# Designing a minibinder against NTF2-related export protein

The target is NTF2-related export protein from Neoptera, possibly a single domain of it.

Target sequence: MHTNDLKTKIDQACRTAEEFTKLYYESLDKRRYLISRLYLDTATLIWNGNGIEGKDNIQKFWTDLPPSDHSVFTLDAQPITGPEVADQLTFLVKVGGQVKYDDKTSKSFNQSFLIAAMGDKWKIVSDCFRVQEALENVN

Starting binder: MRKLRIKKNSNEAGPSEYIVKDEDGNLYRFYAIDFDEIEVDFDTGIVTVTYFDEEIELKVPLEKI

Predicted structure:
């Protein structure tokens, strides 16, 4: 009988995702030099279809982007089970919102995290980020 | 006591819910992950959570049970 265990894991995923995304965007927006600490050494980032492997390369990538201000509008989370995650407590987190860069341009973004409990810390295993292009150049 | 400080303890499987009690016996809950230290302020109902050797502070609400 697994129904109560699943409900507990879903509740855990949602609350963990809320706290993790707060920490993530505070780090990325205010203390970007720390962002690699939230990634596993072997983590991957796909940014608008461009793949970056390893936390040091991910740090360099984020550092090269302009200063940002992310606002989260939607947050979904679910536990992930199965052979590919084995015994590791793992959550899929999906974020929707807007990002504002220095020039006051606001763009919609979506981000998906696969986060895993590594000891007493949560780390990103896989990150997919997509920011939408502005359409104002079209008349 | 009006403020309570908690240093990180090790929790496997990553639970995020914490329950604390004030001097009058009232129970409260808050949610936090990965913190180095927290400070619960029972007067304001605000929990201050620090990360990365105090490089980052976040505020989370304290809920009375």
């Amino acid at each position: 009988m697994h129904t109560n265990d699943l409900k507990t894991k879903i509740d855990q995923a949602c609350r963990t995702a809320e706290e993790f995304t707060k920490l993530y965007y505070e780090s990325l927006d205010k203390r970007r030099y720390l962002i690699s600490r939230l990634y596993l050494d072997t983590a991957t980032l796909i940014w608008n279809g461009n793949g970056i492997e390893g936390k040091d390369n991910i740090q360099k990538f984020w550092t090269d982007l302009p200063p940002s201000d992310h606002s989260v509008f939607t947050l979904d989370a679910q536990p992930i089970t199965g052979p590919e995650v084995a015994d590791q407590l793992t959550f899929l987190v999906k974020v929707g919102g807007q990002v504002k860069y220095d020039d006051k341009t606001s763009k919609s973004f979506n981000q998906s995290f696969l986060i895993a409990a590594m000891g007493d810390k949560w780390k990103i295993v896989s990150d997919c980020f997509r920011v939408q292009e502005a359409l104002e150049n079209v008349n | 006591m009006r403020k309570l400080r908690i240093k990180k303890n090790s929790n496997e499987a990553g639970p995020s819910e914490y329950i604390v009690k004030d001097e009058d016996g009232n129970l409260y809950r808050f949610y936090a992950i990965d913190f180095d230290e927290i400070e619960v302020d029972f007067d304001t109902g605000i929990v201050t959570v620090t990360y990365f050797d105090e490089e980052i502070e976040l505020k989370v609400p304290l809920e009375k049970i």

Every structure and effect described here is a computed prediction, and none rests on a binding measurement.

## Strand 6 and the binder's loops

Q: Trial 1 makes the mutations N11Q/I56Y in the starting binder. What happens to predicted affinity?

A: It falls. I56, on strand 6, lies against target L23, E26, S27, R31 and L34. Tyrosine adds a hydrogen bond to E26 but packs only against E26 and R31, so losing the leucines is a plausible cost. Loop position 11 only grazes the target in either form.

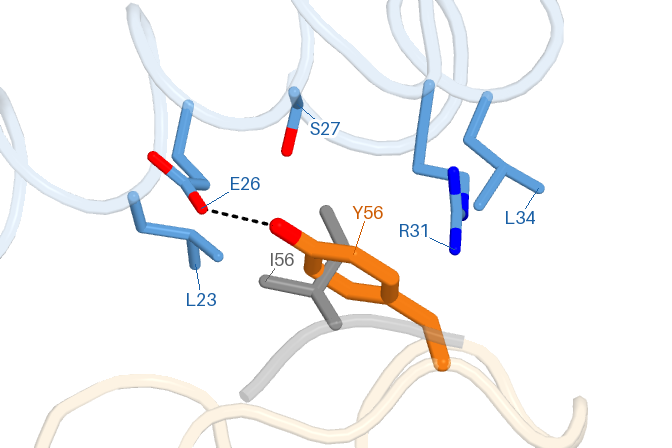
I56Y beside target L23, E26, S27, R31 and L34, with the old side chain gray, the new one orange and the target's residues blue. Dashes in these pictures mark polar contacts in a single prediction; the text goes by what most predictions agree on, which may be fewer bonds.

Q: How does L27E/D34N fare in trial 2?

A: The pair is computed to be favorable and becomes the incumbent. Binder position 27, on strand 3, has no lasting contact before or after. Loop residue N34, like the aspartate, packs on target K121 and W122 and hydrogen-bonds to the W122 backbone. Its backbone bond to K121 is absent here, as is binder D36's salt bridge to K121, so the contacts do not explain the gain.

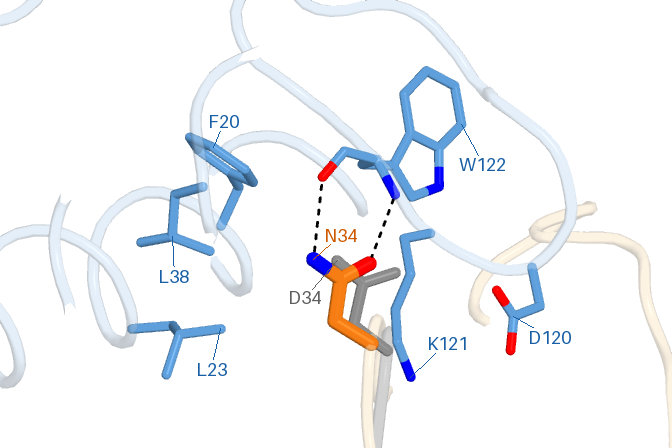
D34N near target K121 and W122.

Q: Trial 3 changes adjacent loop residues with E12Q/A13L. What is the effect?

A: Predicted affinity rises, and both mutations carry forward. Binder E12 had brushed target G119 and D120, while A13 packed on A117 and K121 and shared a backbone hydrogen bond with G119. Neither replacement keeps a steady contact. Removing a negative charge near D120 might help, but the cause is unclear.

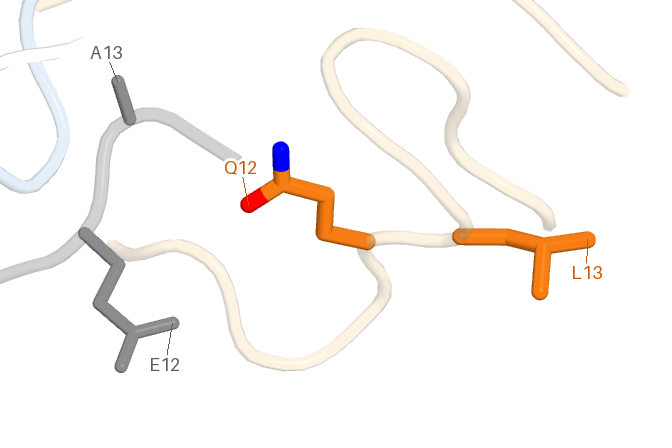
A13L and E12Q, with the old binder laid onto the new pose and no target residue close enough to draw.

Q: What does N9D/L13A do to that loop in trial 4?

A: It is expected to hurt. The restored alanine only skims target G119, and binder S16 stops packing on target T16. D9 sits at the fringe of target D120, as the asparagine did, where its new charge could be unwelcome.

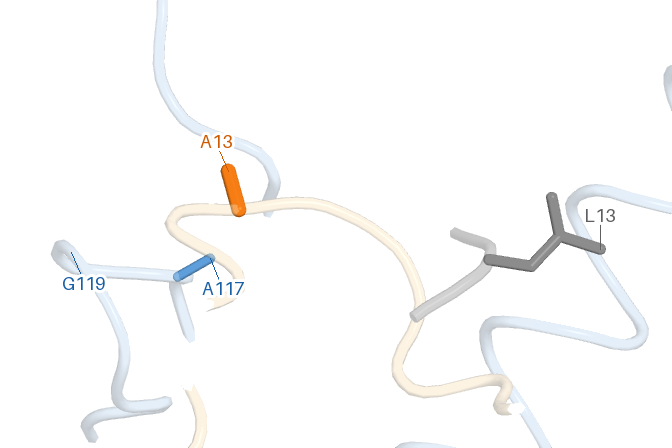
L13A near target A117 and G119, with the old binder laid onto the new pose.

Q: Trial 5 introduces G14A/I33N, both in loops. How does it compare with the incumbent?

A: It is predicted to be very harmful. Binder I33 rests on target E19, F20 and W122. Asparagine keeps W122 and hydrogen-bonds to the T16 backbone, probably a poor exchange for a nonpolar group against the F20 ring. Position 14 remains marginal in its contacts, though replacing glycine could also restrict the loop.

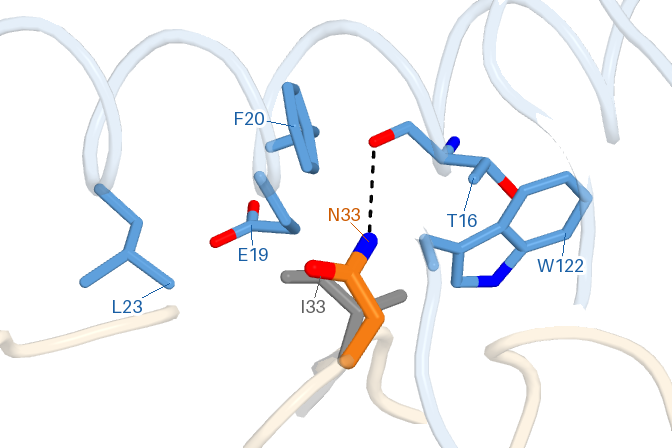
I33N among target T16, E19, F20 and W122.

## Around target L34, R37 and L38

Q: Trial 6 makes the conservative mutations F52Y/L58I. What follows?

A: Predicted affinity falls. Binder loop residue F52 packs on target L34, R37 and L38, and tyrosine loses L38, perhaps because its hydroxyl suits the leucine patch poorly. On strand 6, I58 keeps target K22 and L23 but gives up E26. Either loss could matter.

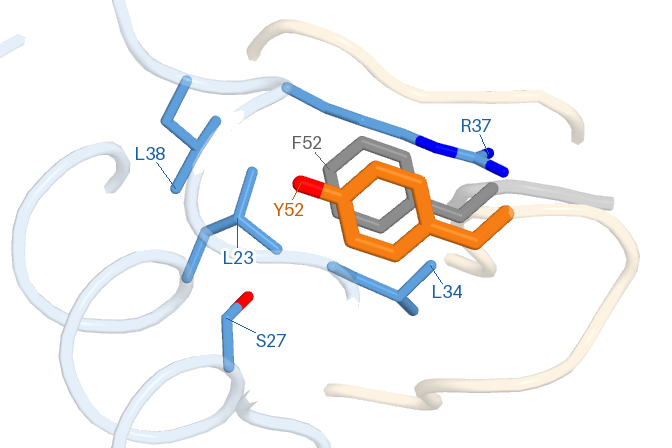
F52Y beside target L34, R37 and L38.

Q: And F52D/V60Y, in trial 7?

A: This is computed to be strongly unfavorable. D52 forms a salt bridge with target R37 but also loses L38, and a carboxylate is a poor partner for leucines. Y60, on strand 6, hardly reaches target E19. Binder S16 and I56 shed packing and E63 loses its salt bridge to target R15, so the disruption is widespread.

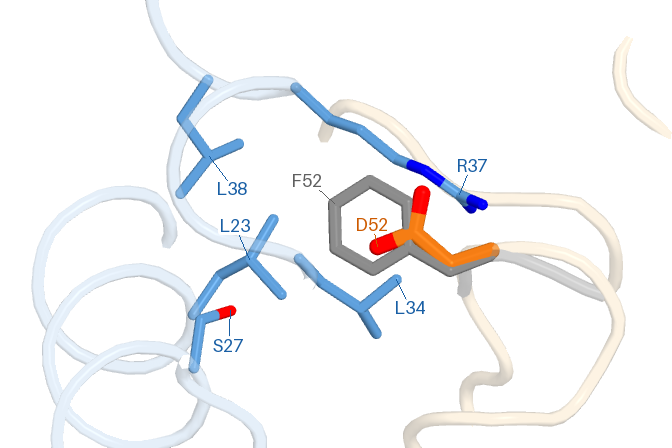
F52D beside target L34, R37 and L38.

Q: Trial 8 replaces two aromatic residues through Y31H/F52L. What is the result?

A: The pair is expected to hurt. Binder H31, on strand 3, packs on target R15 as tyrosine did. L52 touches target L23, L34 and R37 but misses L38, suggesting that shape matters as well as hydrophobicity. Binder A32 and I33 gain backbone hydrogen bonds to target E19, while S16 loses its hold on target T16.

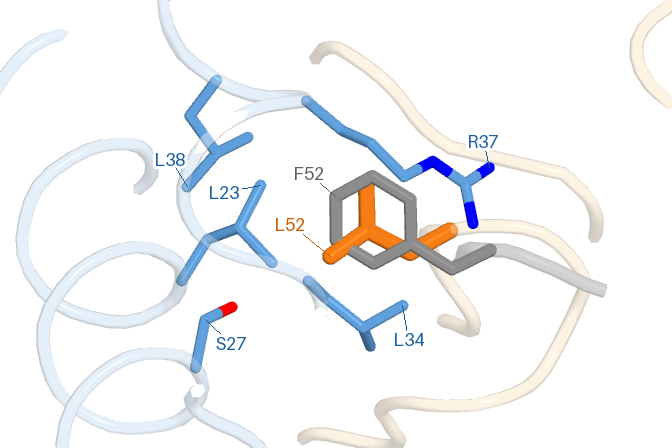
F52L among target L23, L34, R37 and L38.

## Beside target R15, T16 and E19

Q: What does Y31N/E63L change in trial 9?

A: It is predicted to be harmless, with no clear gain, so the incumbent stays. Binder N31 still packs on target R15. Loop residue L63 loses glutamate's salt bridge to R15, and binder R29 now lies near that like charge. Neither the ring nor the salt bridge seems essential here.

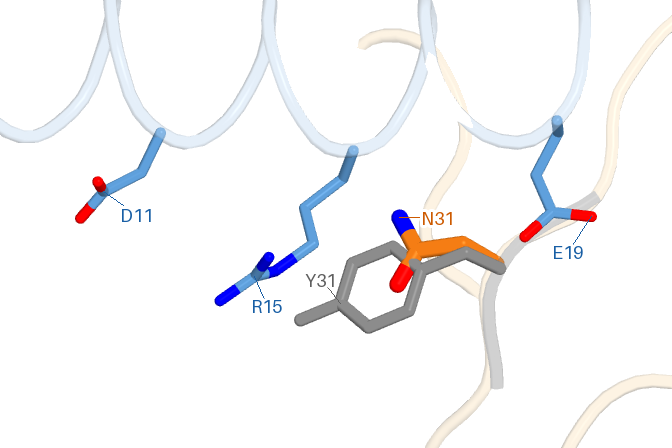
Y31N near target R15 and E19.

Q: Trial 10 combines L13A/V60T. Which way does predicted affinity move?

A: It rises, making this the incumbent. Binder V60 only grazed target E19 and K22, whereas the similarly sized threonine has a hydroxyl and hydrogen-bonds to E19. Binder K59 also gains a backbone hydrogen bond to K22. A13 has no steady contact and appeared in the unfavorable trial 4, so V60T is the likelier contributor, though it is not tested alone.

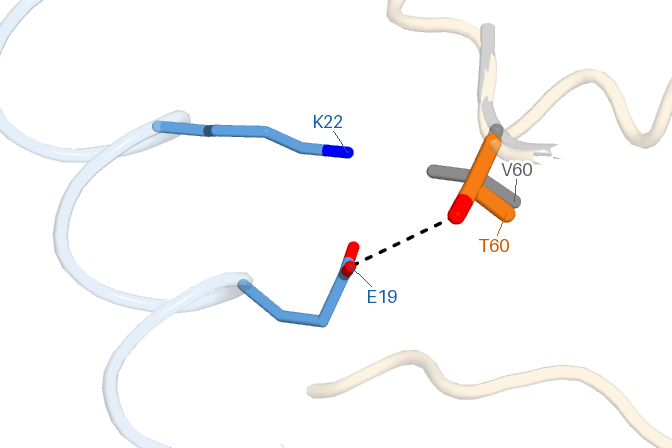
V60T beside target E19 and K22.

Q: How does the binder respond to S16Y/I33A in trial 11?

A: Predicted affinity falls sharply. Binder loop residue S16 packs on and hydrogen-bonds to target T16, and tyrosine does neither. A33 loses target F20 and scarcely reaches E19 and W122, presumably leaving that nonpolar site underfilled. Binder K8 and A13 find new contacts around target A117, G119 and D120, but P15, Y31 and E55 lose some of theirs.

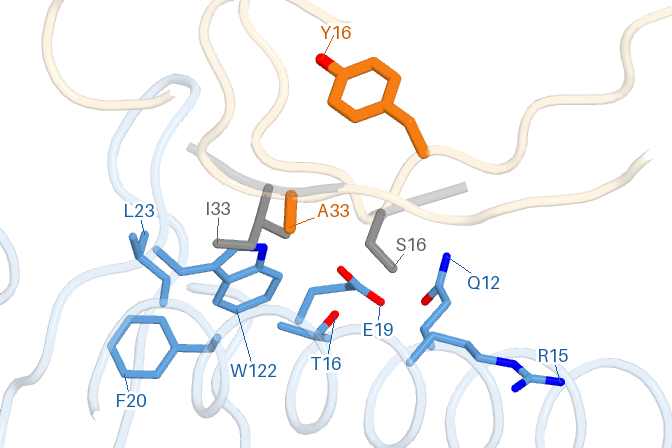
I33A and S16Y near target T16, E19, F20 and W122.

## Across the helices and the W122 strand

Q: Trial 12 makes two loop positions polar with I33T/F52Q. What is the outcome?

A: The combination is computed to be unfavorable. Binder T33 packs on target T16 and W122, leaving E19 and F20. Q52 hydrogen-bonds to target S27 and the L34 backbone but, like every replacement for F52, loses L38. These bonds and a new salt bridge from binder D53 to target R37 apparently cannot repay the lost packing.

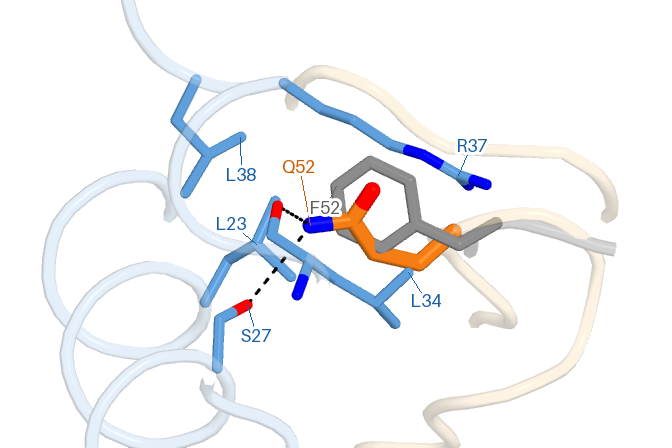
F52Q among target S27, L34, R37 and L38.

Q: What comes of S16G/L58W in trial 13?

A: It is expected to hurt badly. Binder G16 loses target T16. W58 touches the same target residues as leucine, K22, L23 and E26, but its bulk may displace its neighbors: binder I56 loses L23 and S27, and K59 loses its backbone bond to K22. Glycine may also loosen its loop.

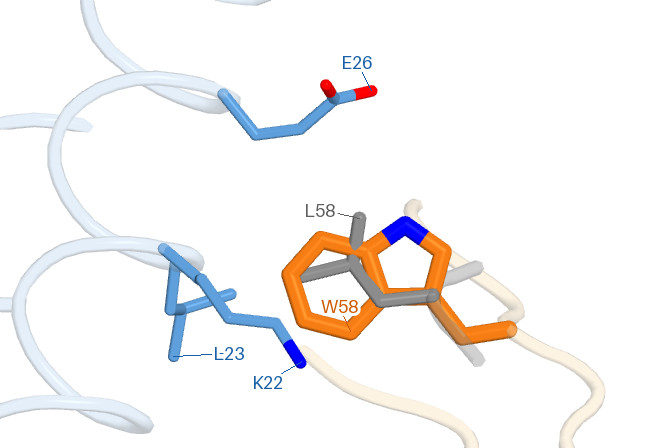
L58W against target K22, L23 and E26.

Q: Trial 14 makes I33V/N34I. How does it compare?

A: Predicted affinity falls steeply. Binder V33 retains target E19, F20 and W122. I34 keeps only its packing on target K121, losing both its packing on W122 and the hydrogen bonds that N34 makes to these residues in the incumbent. That points to N34I, although the smaller valine may contribute.

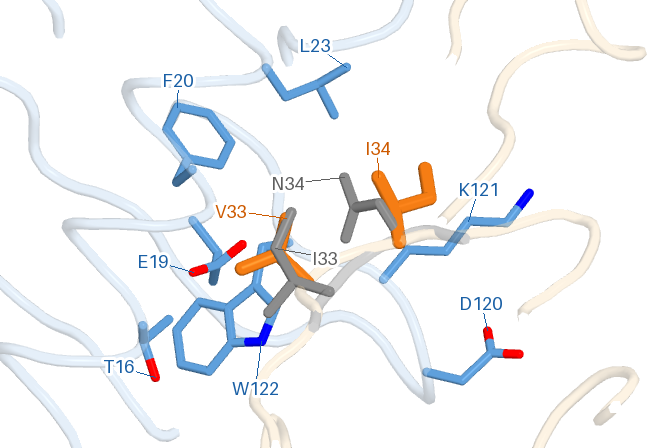
I33V and N34I near target E19, F20, K121 and W122.

Q: What about N34Q/F35Y in the same loop, for trial 15?

A: It is predicted to be harmful. Binder Q34 still packs on target K121 and W122 and bonds to the W122 backbone, but its own backbone no longer bonds to K121. The longer amide may fit less well. Y35 loses phenylalanine's faint contact with K121, and binder K59 loses its bond to target K22.

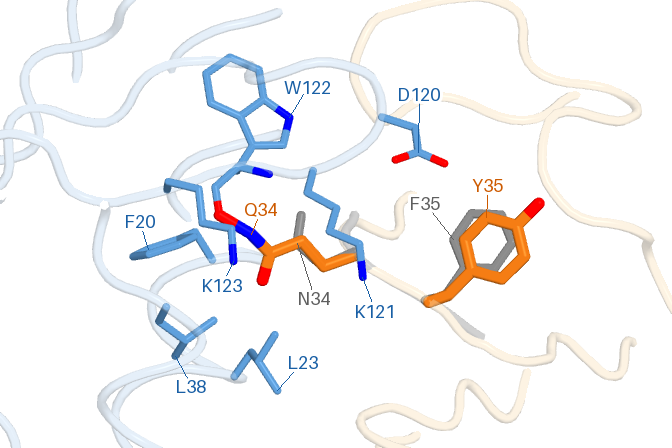
N34Q and F35Y near target K121 and W122.

Q: Trial 16 puts serines on strands 3 and 6 with Y31S/E55S. What is the effect?

A: It is computed to be highly unfavorable. Binder E55 forms a salt bridge and a backbone hydrogen bond with target R31, hydrogen-bonds to Y33 and packs on L34. Serine keeps only the backbone bond. Binder S31 retains target E19 but loses R15. Since Y31N was tolerated in trial 9, E55S is the stronger suspect, though both could contribute.

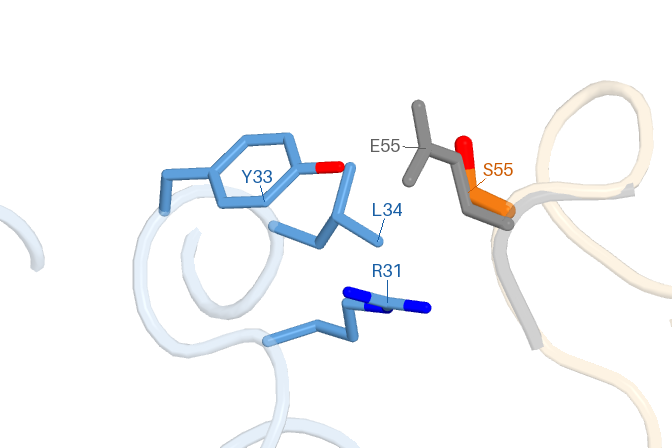
E55S beside target R31, Y33 and L34.

Q: How does S16H/T60H fare in trial 17?

A: Predicted affinity is essentially unchanged, and the incumbent stays. Neither histidine has a steady contact, so the hydrogen bonds to target T16 and E19 appear dispensable, perhaps offset by new contacts from binder K8 and A13. Much the same shifts occur in trial 11, which suggests that I33A drives that trial's large drop.

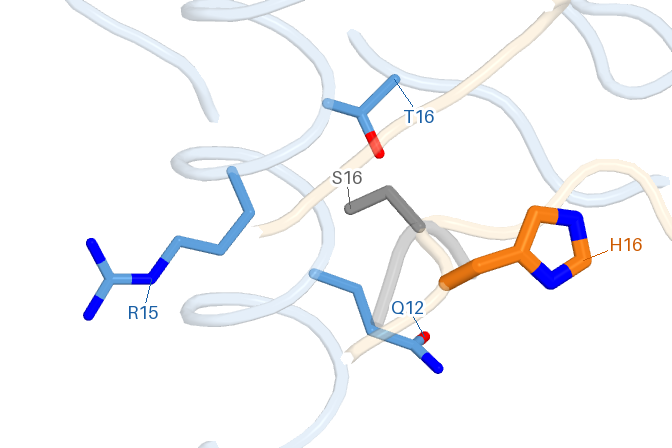
S16H near target Q12, R15 and T16.

## What this target wants from a binder

The best design comes from trial 10. It carries E12Q/L27E/D34N/V60T, with position 13 back to alanine, and its predicted affinity is far above that of the starting binder.

Final binder: MRKLRIKKNSNQAGPSEYIVKDEDGNEYRFYAINFDEIEVDFDTGIVTVTYFDEEIELKTPLEKI

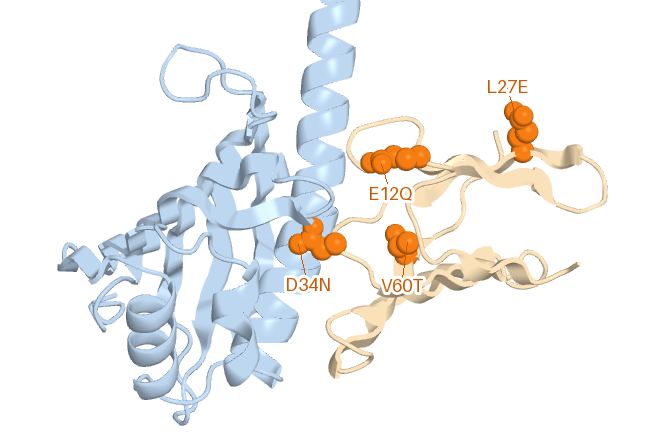
The final complex, with the target pale blue, the binder pale orange and the side chains that differ from the start as orange spheres.

Because mutations come in pairs, preferences at single positions are inferences. The predictions favor well-fitted nonpolar side chains on the target's helices: isoleucine at binder position 33 against F20 and W122, phenylalanine at 52 against L34, R37 and L38, and isoleucine at 56 and leucine at 58 over L23 and E26. Binder P15, against target Q12, L89 and F91, and Y51, against L23, add packing but are never varied.

Among polar residues, the predictions favor asparagine at binder position 34 beside target K121 and W122, and glutamate at 55 beside target R31 and Y33. Threonine at 60 suits target E19, although positions 16, 31, 60 and 63 each tolerate at least one replacement.

The models argue against small or polar residues at binder position 33, large aromatics at 56 or 58, isoleucine or glutamine at 34, and any replacement at 52 that abandons target L38. Above all, they disfavor trading close nonpolar packing for a new hydrogen bond or salt bridge.